# Designing a nanobody against a cupin family protein

The target is a quercetin dioxygenase-like cupin family protein from Pseudomonadota, possibly a single domain of it.

Target sequence: MTDRQNPLPWVETGGGVSRRVLSHSPEVMLVEFRFGPDGFGAPHHHPHIQATYVREGRFEFTIDGVAHVISAGDTLIVPSNAVHSCRALEPGTLIDVFTPRRDDFL

Starting nanobody: QLQLVESGGGLVQAGGSMRLSCAASGTISDMLVGWHRQAPGKQRELVARIIEEYTDYDDSVKGRFTISRDNTKNTVYLQMNSLKVEDTAVYYCAAEKVTWFSGEDAKTYWGQGTQVTVSS

The site on the target takes in a strand and loop from Val11 to Gly16, a loop from Asp38 to His46, and the chain's end from Arg102 to Leu106, along with Arg19, Phe33 and Arg87. Numbering runs sequentially along each chain and follows no antibody scheme.

All structures and binding effects described here are computed predictions, not laboratory measurements. Each variant is built from and compared with the best design so far, called the reference.

## Glutamate 96 to arginine, tryptophan 100 to histidine, phenylalanine 101 to histidine

These CDR3 swaps are computed to be strongly unfavorable. In the starting design, binder Glu96 hydrogen bonds to the backbone of target Gly15, and binder Trp100 rests against target Phe33 and Gly41. The variant cannot be placed reliably, perhaps because it reverses a charge and shrinks two aromatic rings.

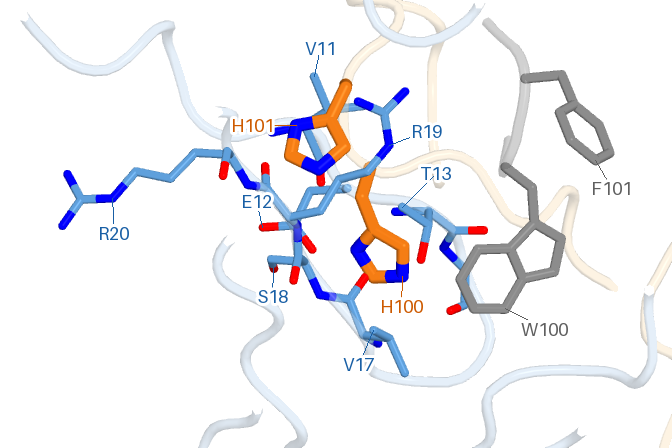
Histidines at binder positions 100 and 101, overlaid on the reference pose near target Thr13 and Arg19, with old side chains gray, new ones orange and target residues blue. Dashes in these pictures mark polar contacts in a single prediction; only those that persist from model to model count as bonds in the text.

## Tyrosine 54 to asparagine, glutamate 96 to tyrosine, alanine 106 to arginine

The predicted effect is strongly negative. Binder Tyr54 normally lies against target Pro43, a common ring-on-ring pairing, while binder Glu96 and Ala106 sit by target Gly14. No dependable pose emerges. Losing the ring or crowding the strand could each contribute.

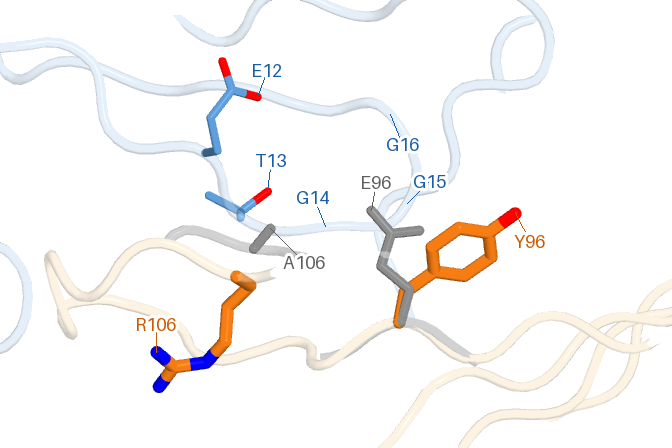
The swaps to Tyr96 and Arg106, overlaid on the reference pose beside target Glu12 to Gly16.

## Arginine 49 to isoleucine, isoleucine 51 to methionine, threonine 99 to leucine

This set is computed to be highly unfavorable, and its pose is uncertain. In the reference's CDR2, Arg49 bonds to the backbone of target Asp38, and Ile51 meets target Ala42. Binder Thr99 bonds to the backbone of target Glu12 and Thr13. The replacements at 49 and 99 have no polar groups for side-chain hydrogen bonds.

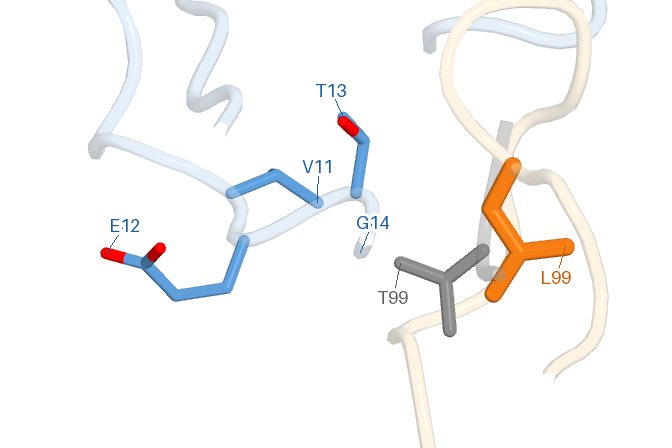
Threonine 99 to leucine, beside target Val11 to Gly14.

## Glutamate 96 to asparagine, tryptophan 100 to lysine, phenylalanine 101 to histidine

Here the predicted effect is negative, with no trustworthy pose. A charged lysine seems a poor substitute for tryptophan against hydrophobic target Phe33, although the accompanying swaps prevent singling it out.

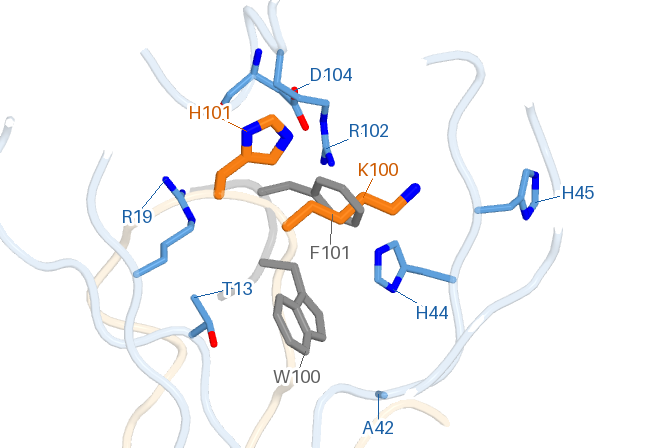
The swaps to Lys100 and His101, near target Ala42, His44 and Arg102.

## Isoleucine 51 to arginine, threonine 99 to isoleucine, glycine 103 to serine

The variant is computed to be strongly unfavorable and has no clear placement. It puts a charge where binder Ile51 meets target Ala42 and removes the hydroxyl of binder Thr99 beside the target strand. Either could matter. Binder Gly103 only grazes target Val11 beforehand.

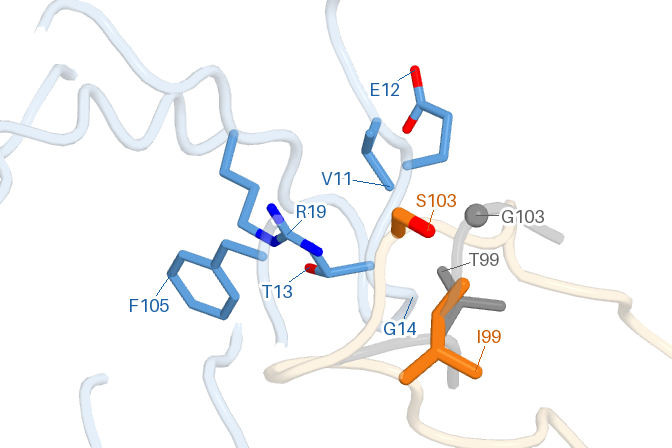
The swaps to Ile99 and Ser103, near target Val11 to Gly14 and Phe105.

## Lysine 97 to asparagine, serine 102 to glycine, aspartate 105 to serine

The predicted effect is positive, and all three swaps enter the reference. Binder position 102, previously in marginal contact, now forms backbone hydrogen bonds with target Arg19 and Asp104. Binder Ser105 lies against target Glu12 and bonds to its backbone, where aspartate makes no lasting contact. Position 97 stays peripheral.

Elsewhere in CDR3, Val98 and Trp100 gain contacts with target Ala42, and Thr99 gains a backbone bond to target Arg19. Glycine's flexibility and the removal of a negative charge near a glutamate plausibly let the loop settle, but no swap can take sole credit.

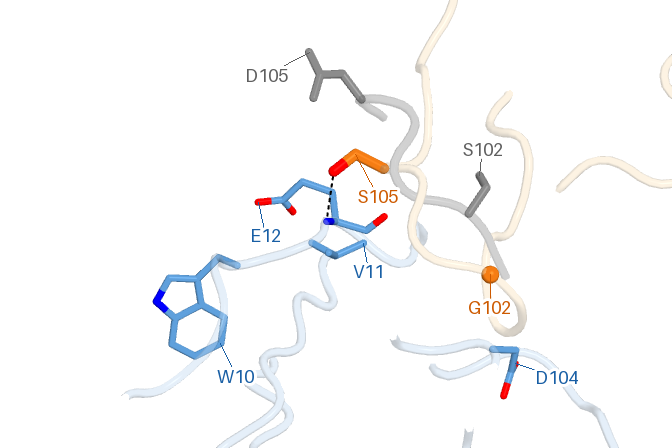
The swaps to Gly102 and Ser105, with target Trp10, Val11, Glu12 and Asp104.

## Serine 105 to tryptophan

This single swap is computed to be strongly unfavorable. Serine's bond and packing with target Glu12 vanish, and tryptophan finds no steady partner. Binder Val98, Thr99 and Trp100 also lose contacts, suggesting that bulk here unsettles much of CDR3.

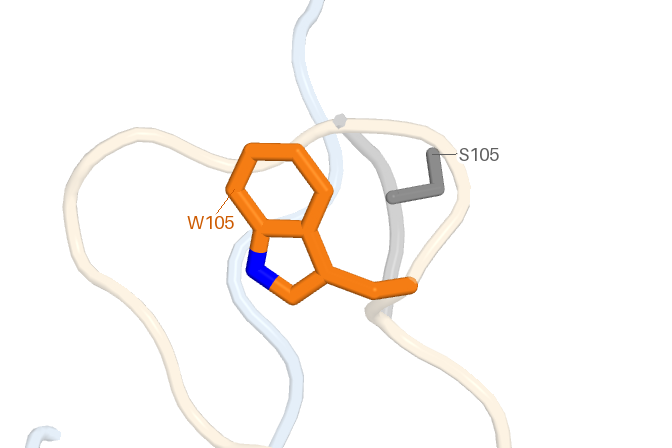
Serine 105 to tryptophan, with the old binder overlaid on the new pose and no target residue close enough to draw.

## Tryptophan 100 to tyrosine, glycine 102 to methionine, alanine 106 to glycine

A large negative effect is predicted, without a reliable pose. In the reference, binder Trp100 touches target Thr13, Phe33, Gly41, Ala42 and His44, hydrogen bonding to the last two. Tyrosine may fill that space poorly. The other swaps may disturb backbone bonds, including the one between binder Ala106 and target Glu12.

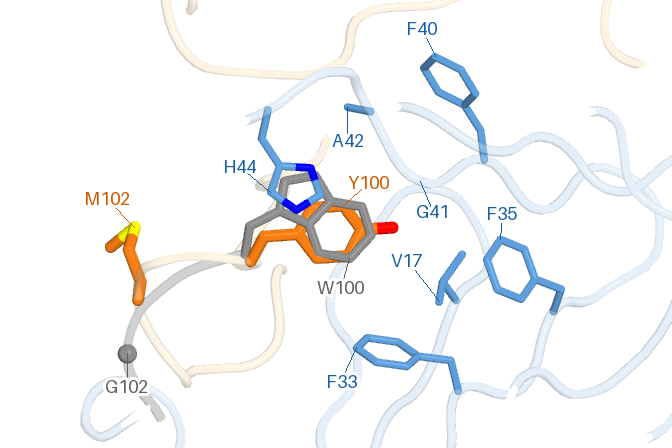
The swaps to Tyr100 and Met102, with target Phe33, Gly41, Ala42 and His44.

## Leucine 32 to arginine, aspartate 56 to asparagine, serine 105 to glycine

Together these are computed to be unfavorable. Binder position 32, in CDR1, trades packing against target Phe40 for a salt bridge with target Asp38, which binder Asn56 also engages. However, the pose shifts, binder Arg49 exchanges its backbone bond and packing for a salt bridge, and position 105 lets go of target Glu12. The new polar contacts apparently do not repay those losses.

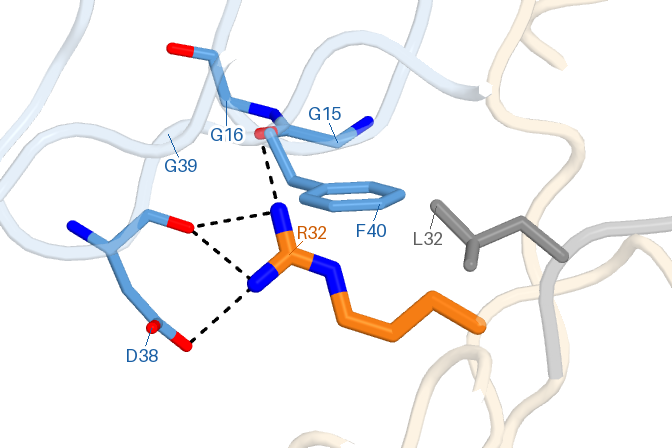
Leucine 32 to arginine, near target Gly15, Asp38 and Phe40.

## Arginine 49 to glycine

The predicted effect is sharply negative. Glycine has no side chain to reach the backbone of target Asp38 or cover target Phe40, and the nanobody no longer docks convincingly. This lone swap points to Arg49 as an anchor.

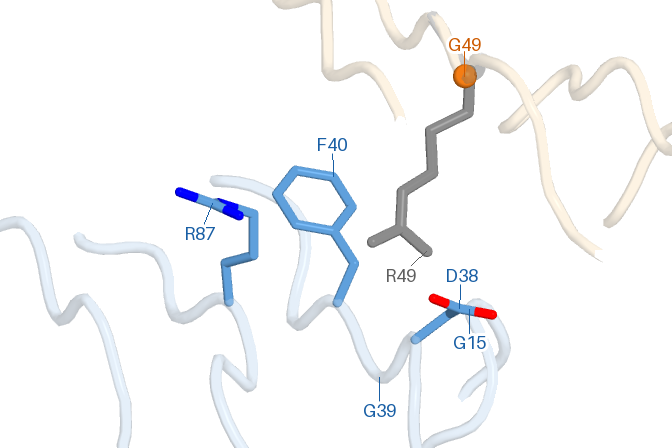
Arginine 49 to glycine, overlaid on the reference pose near target Asp38 and Phe40.

## Arginine 49 to threonine, isoleucine 51 to tyrosine, asparagine 97 to leucine

This combination is computed to be very unfavorable, leaving the pose unresolved. Losing binder Arg49 may be enough, though tyrosine could also crowd target Phe40 and Ala42, where isoleucine fits. Binder Asn97 has little contact to lose.

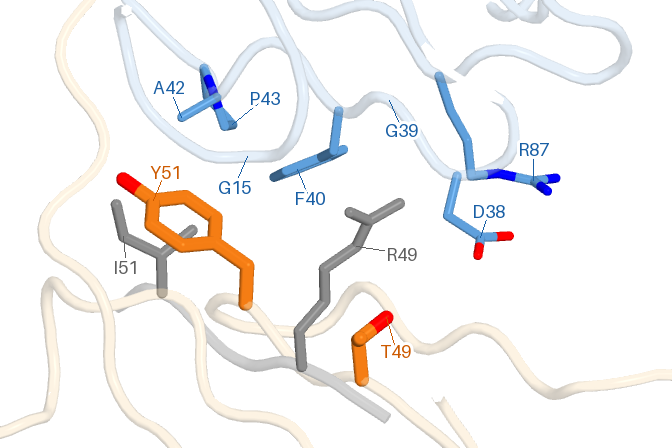
The swaps to Thr49 and Tyr51, near target Asp38, Phe40 and Ala42.

## Arginine 49 to leucine

Leucine's predicted effect is strongly negative. It preserves packing against target Phe40 but cannot bond to the backbone of target Asp38, and binder Val98 and Gly102 lose contacts too. Hydrophobic contact alone seems insufficient: arginine supplies both a long nonpolar stem and a hydrogen-bonding tip.

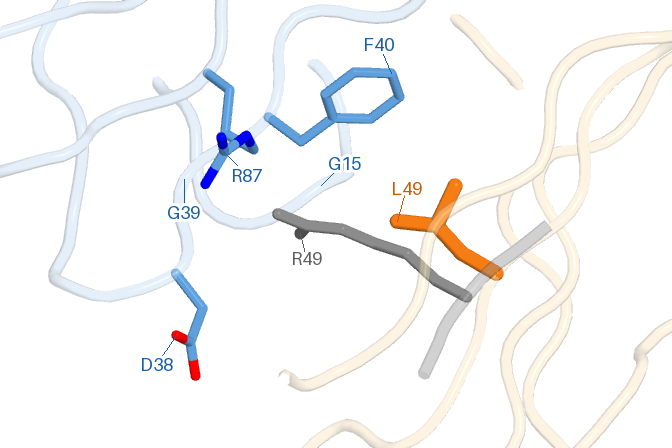
Arginine 49 to leucine, beside target Asp38 to Phe40.

## Glycine 102 to phenylalanine

The swap is computed to be unfavorable. Binder position 102 keeps its backbone bond to target Arg19 but loses its bonding to target Asp104, while binder Val98, Trp100 and Ser105 give up contacts. A bulky residue probably restricts a loop shape that glycine permits.

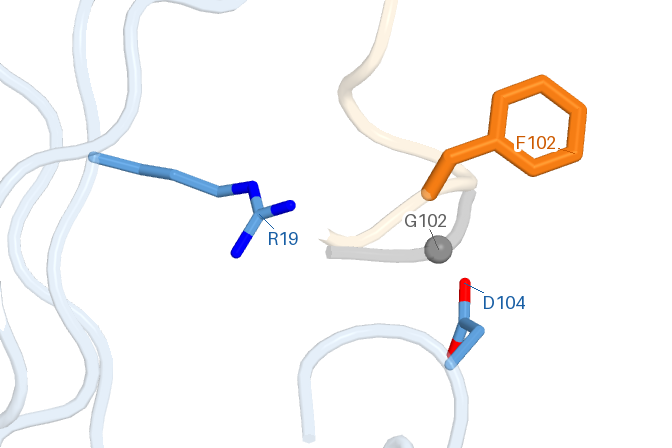
Glycine 102 to phenylalanine, with target Arg19 and Asp104.

## Glycine 103 to serine

This swap is computed to be favorable and joins the reference. Serine only brushes target Val11, Asp104, Phe105 and Leu106, and the backbone-to-backbone bonds from binder positions 102 and 103 to target Asp104 disappear. The contacts do not explain the gain. The same swap appears earlier in a poorly ranked trio, a reminder that a group's result need not apply to each member.

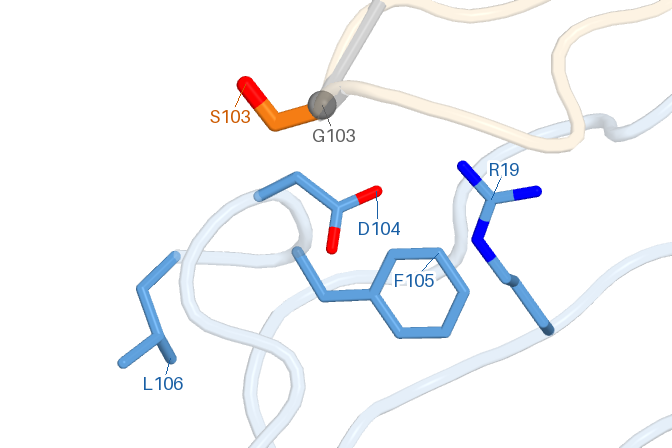
Glycine 103 to serine, near target Arg19 and Asp104 to Leu106.

## Arginine 49 to tyrosine, serine 103 to glycine, serine 105 to tryptophan

The predicted effect is strongly negative, and no credible pose remains. The variant undoes the last gain and removes the side chains that bond to target Asp38 and Glu12, so all three swaps may contribute.

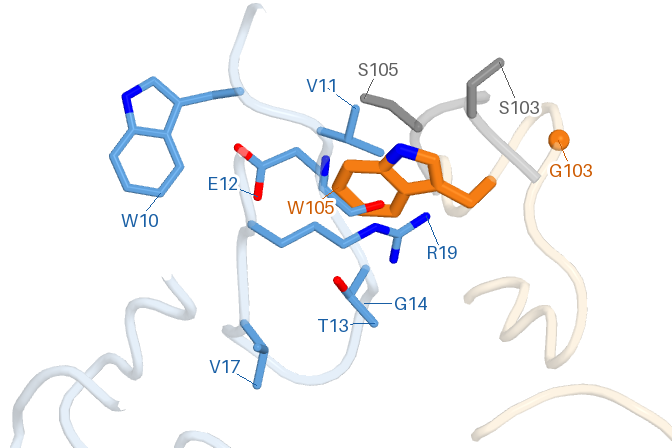
The swaps to Gly103 and Trp105, overlaid on the reference pose near target Trp10 to Gly14.

## Phenylalanine 101 to tyrosine

Adding this hydroxyl is computed to be unfavorable. Binder Phe101 only skims target His44 to His46, Arg102 and Asp104, whereas tyrosine presses against target His44 and bonds to the backbone of target His45. These gains leave the result unexplained, though stripping water from the hydroxyl is one possible cost.

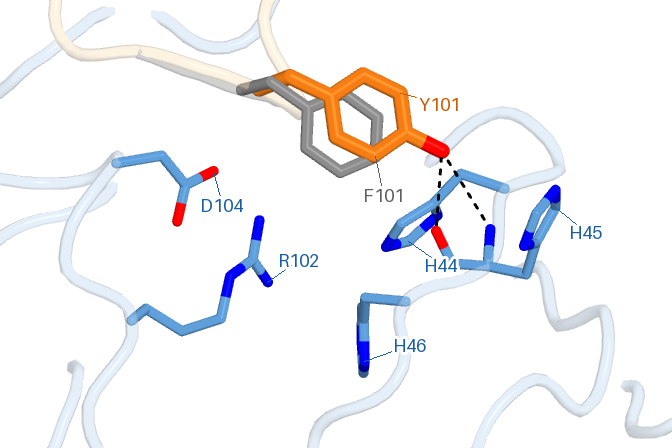
Phenylalanine 101 to tyrosine, near target His44 to His46, Arg102 and Asp104.

## The final design

The best design carries lysine 97 to asparagine, serine 102 to glycine, glycine 103 to serine and aspartate 105 to serine, all in CDR3. It is computed to be far more favorable than the start, with moderate confidence in the modelled interface.

Final sequence: QLQLVESGGGLVQAGGSMRLSCAASGTISDMLVGWHRQAPGKQRELVARIIEEYTDYDDSVKGRFTISRDNTKNTVYLQMNSLKVEDTAVYYCAAENVTWFGSESAKTYWGQGTQVTVSS

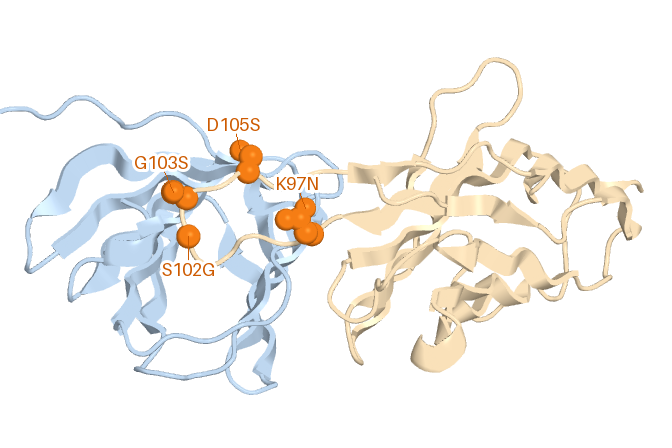
The final complex, with the target pale blue, the binder pale orange and the changed side chains as orange spheres.

## What this target wants from a binder

The predictions favor hydrogen bonds to the target's exposed backbone, supported by nonpolar packing. Binder Arg49 is the clearest case, serving both target Asp38 and Phe40. Around it, binder Leu32, Ile51 and Tyr54 cover target Phe40, Ala42 and Pro43, and binder Asp56 pairs with target Arg87. In CDR3, polar Glu96 and Thr99 follow the target backbone from Glu12 to Gly15, while the large ring of Trp100 contacts target Phe33 and His44. Apart from Arg49, these residues are changed only in groups, so their individual roles are less certain.

Further along CDR3, the predictions favor small residues: glycine at 102 and serine at 103 and 105. They disfavor bulk at 102 or 105, tyrosine in place of Phe101, and every tested variant lacking Arg49 or Trp100.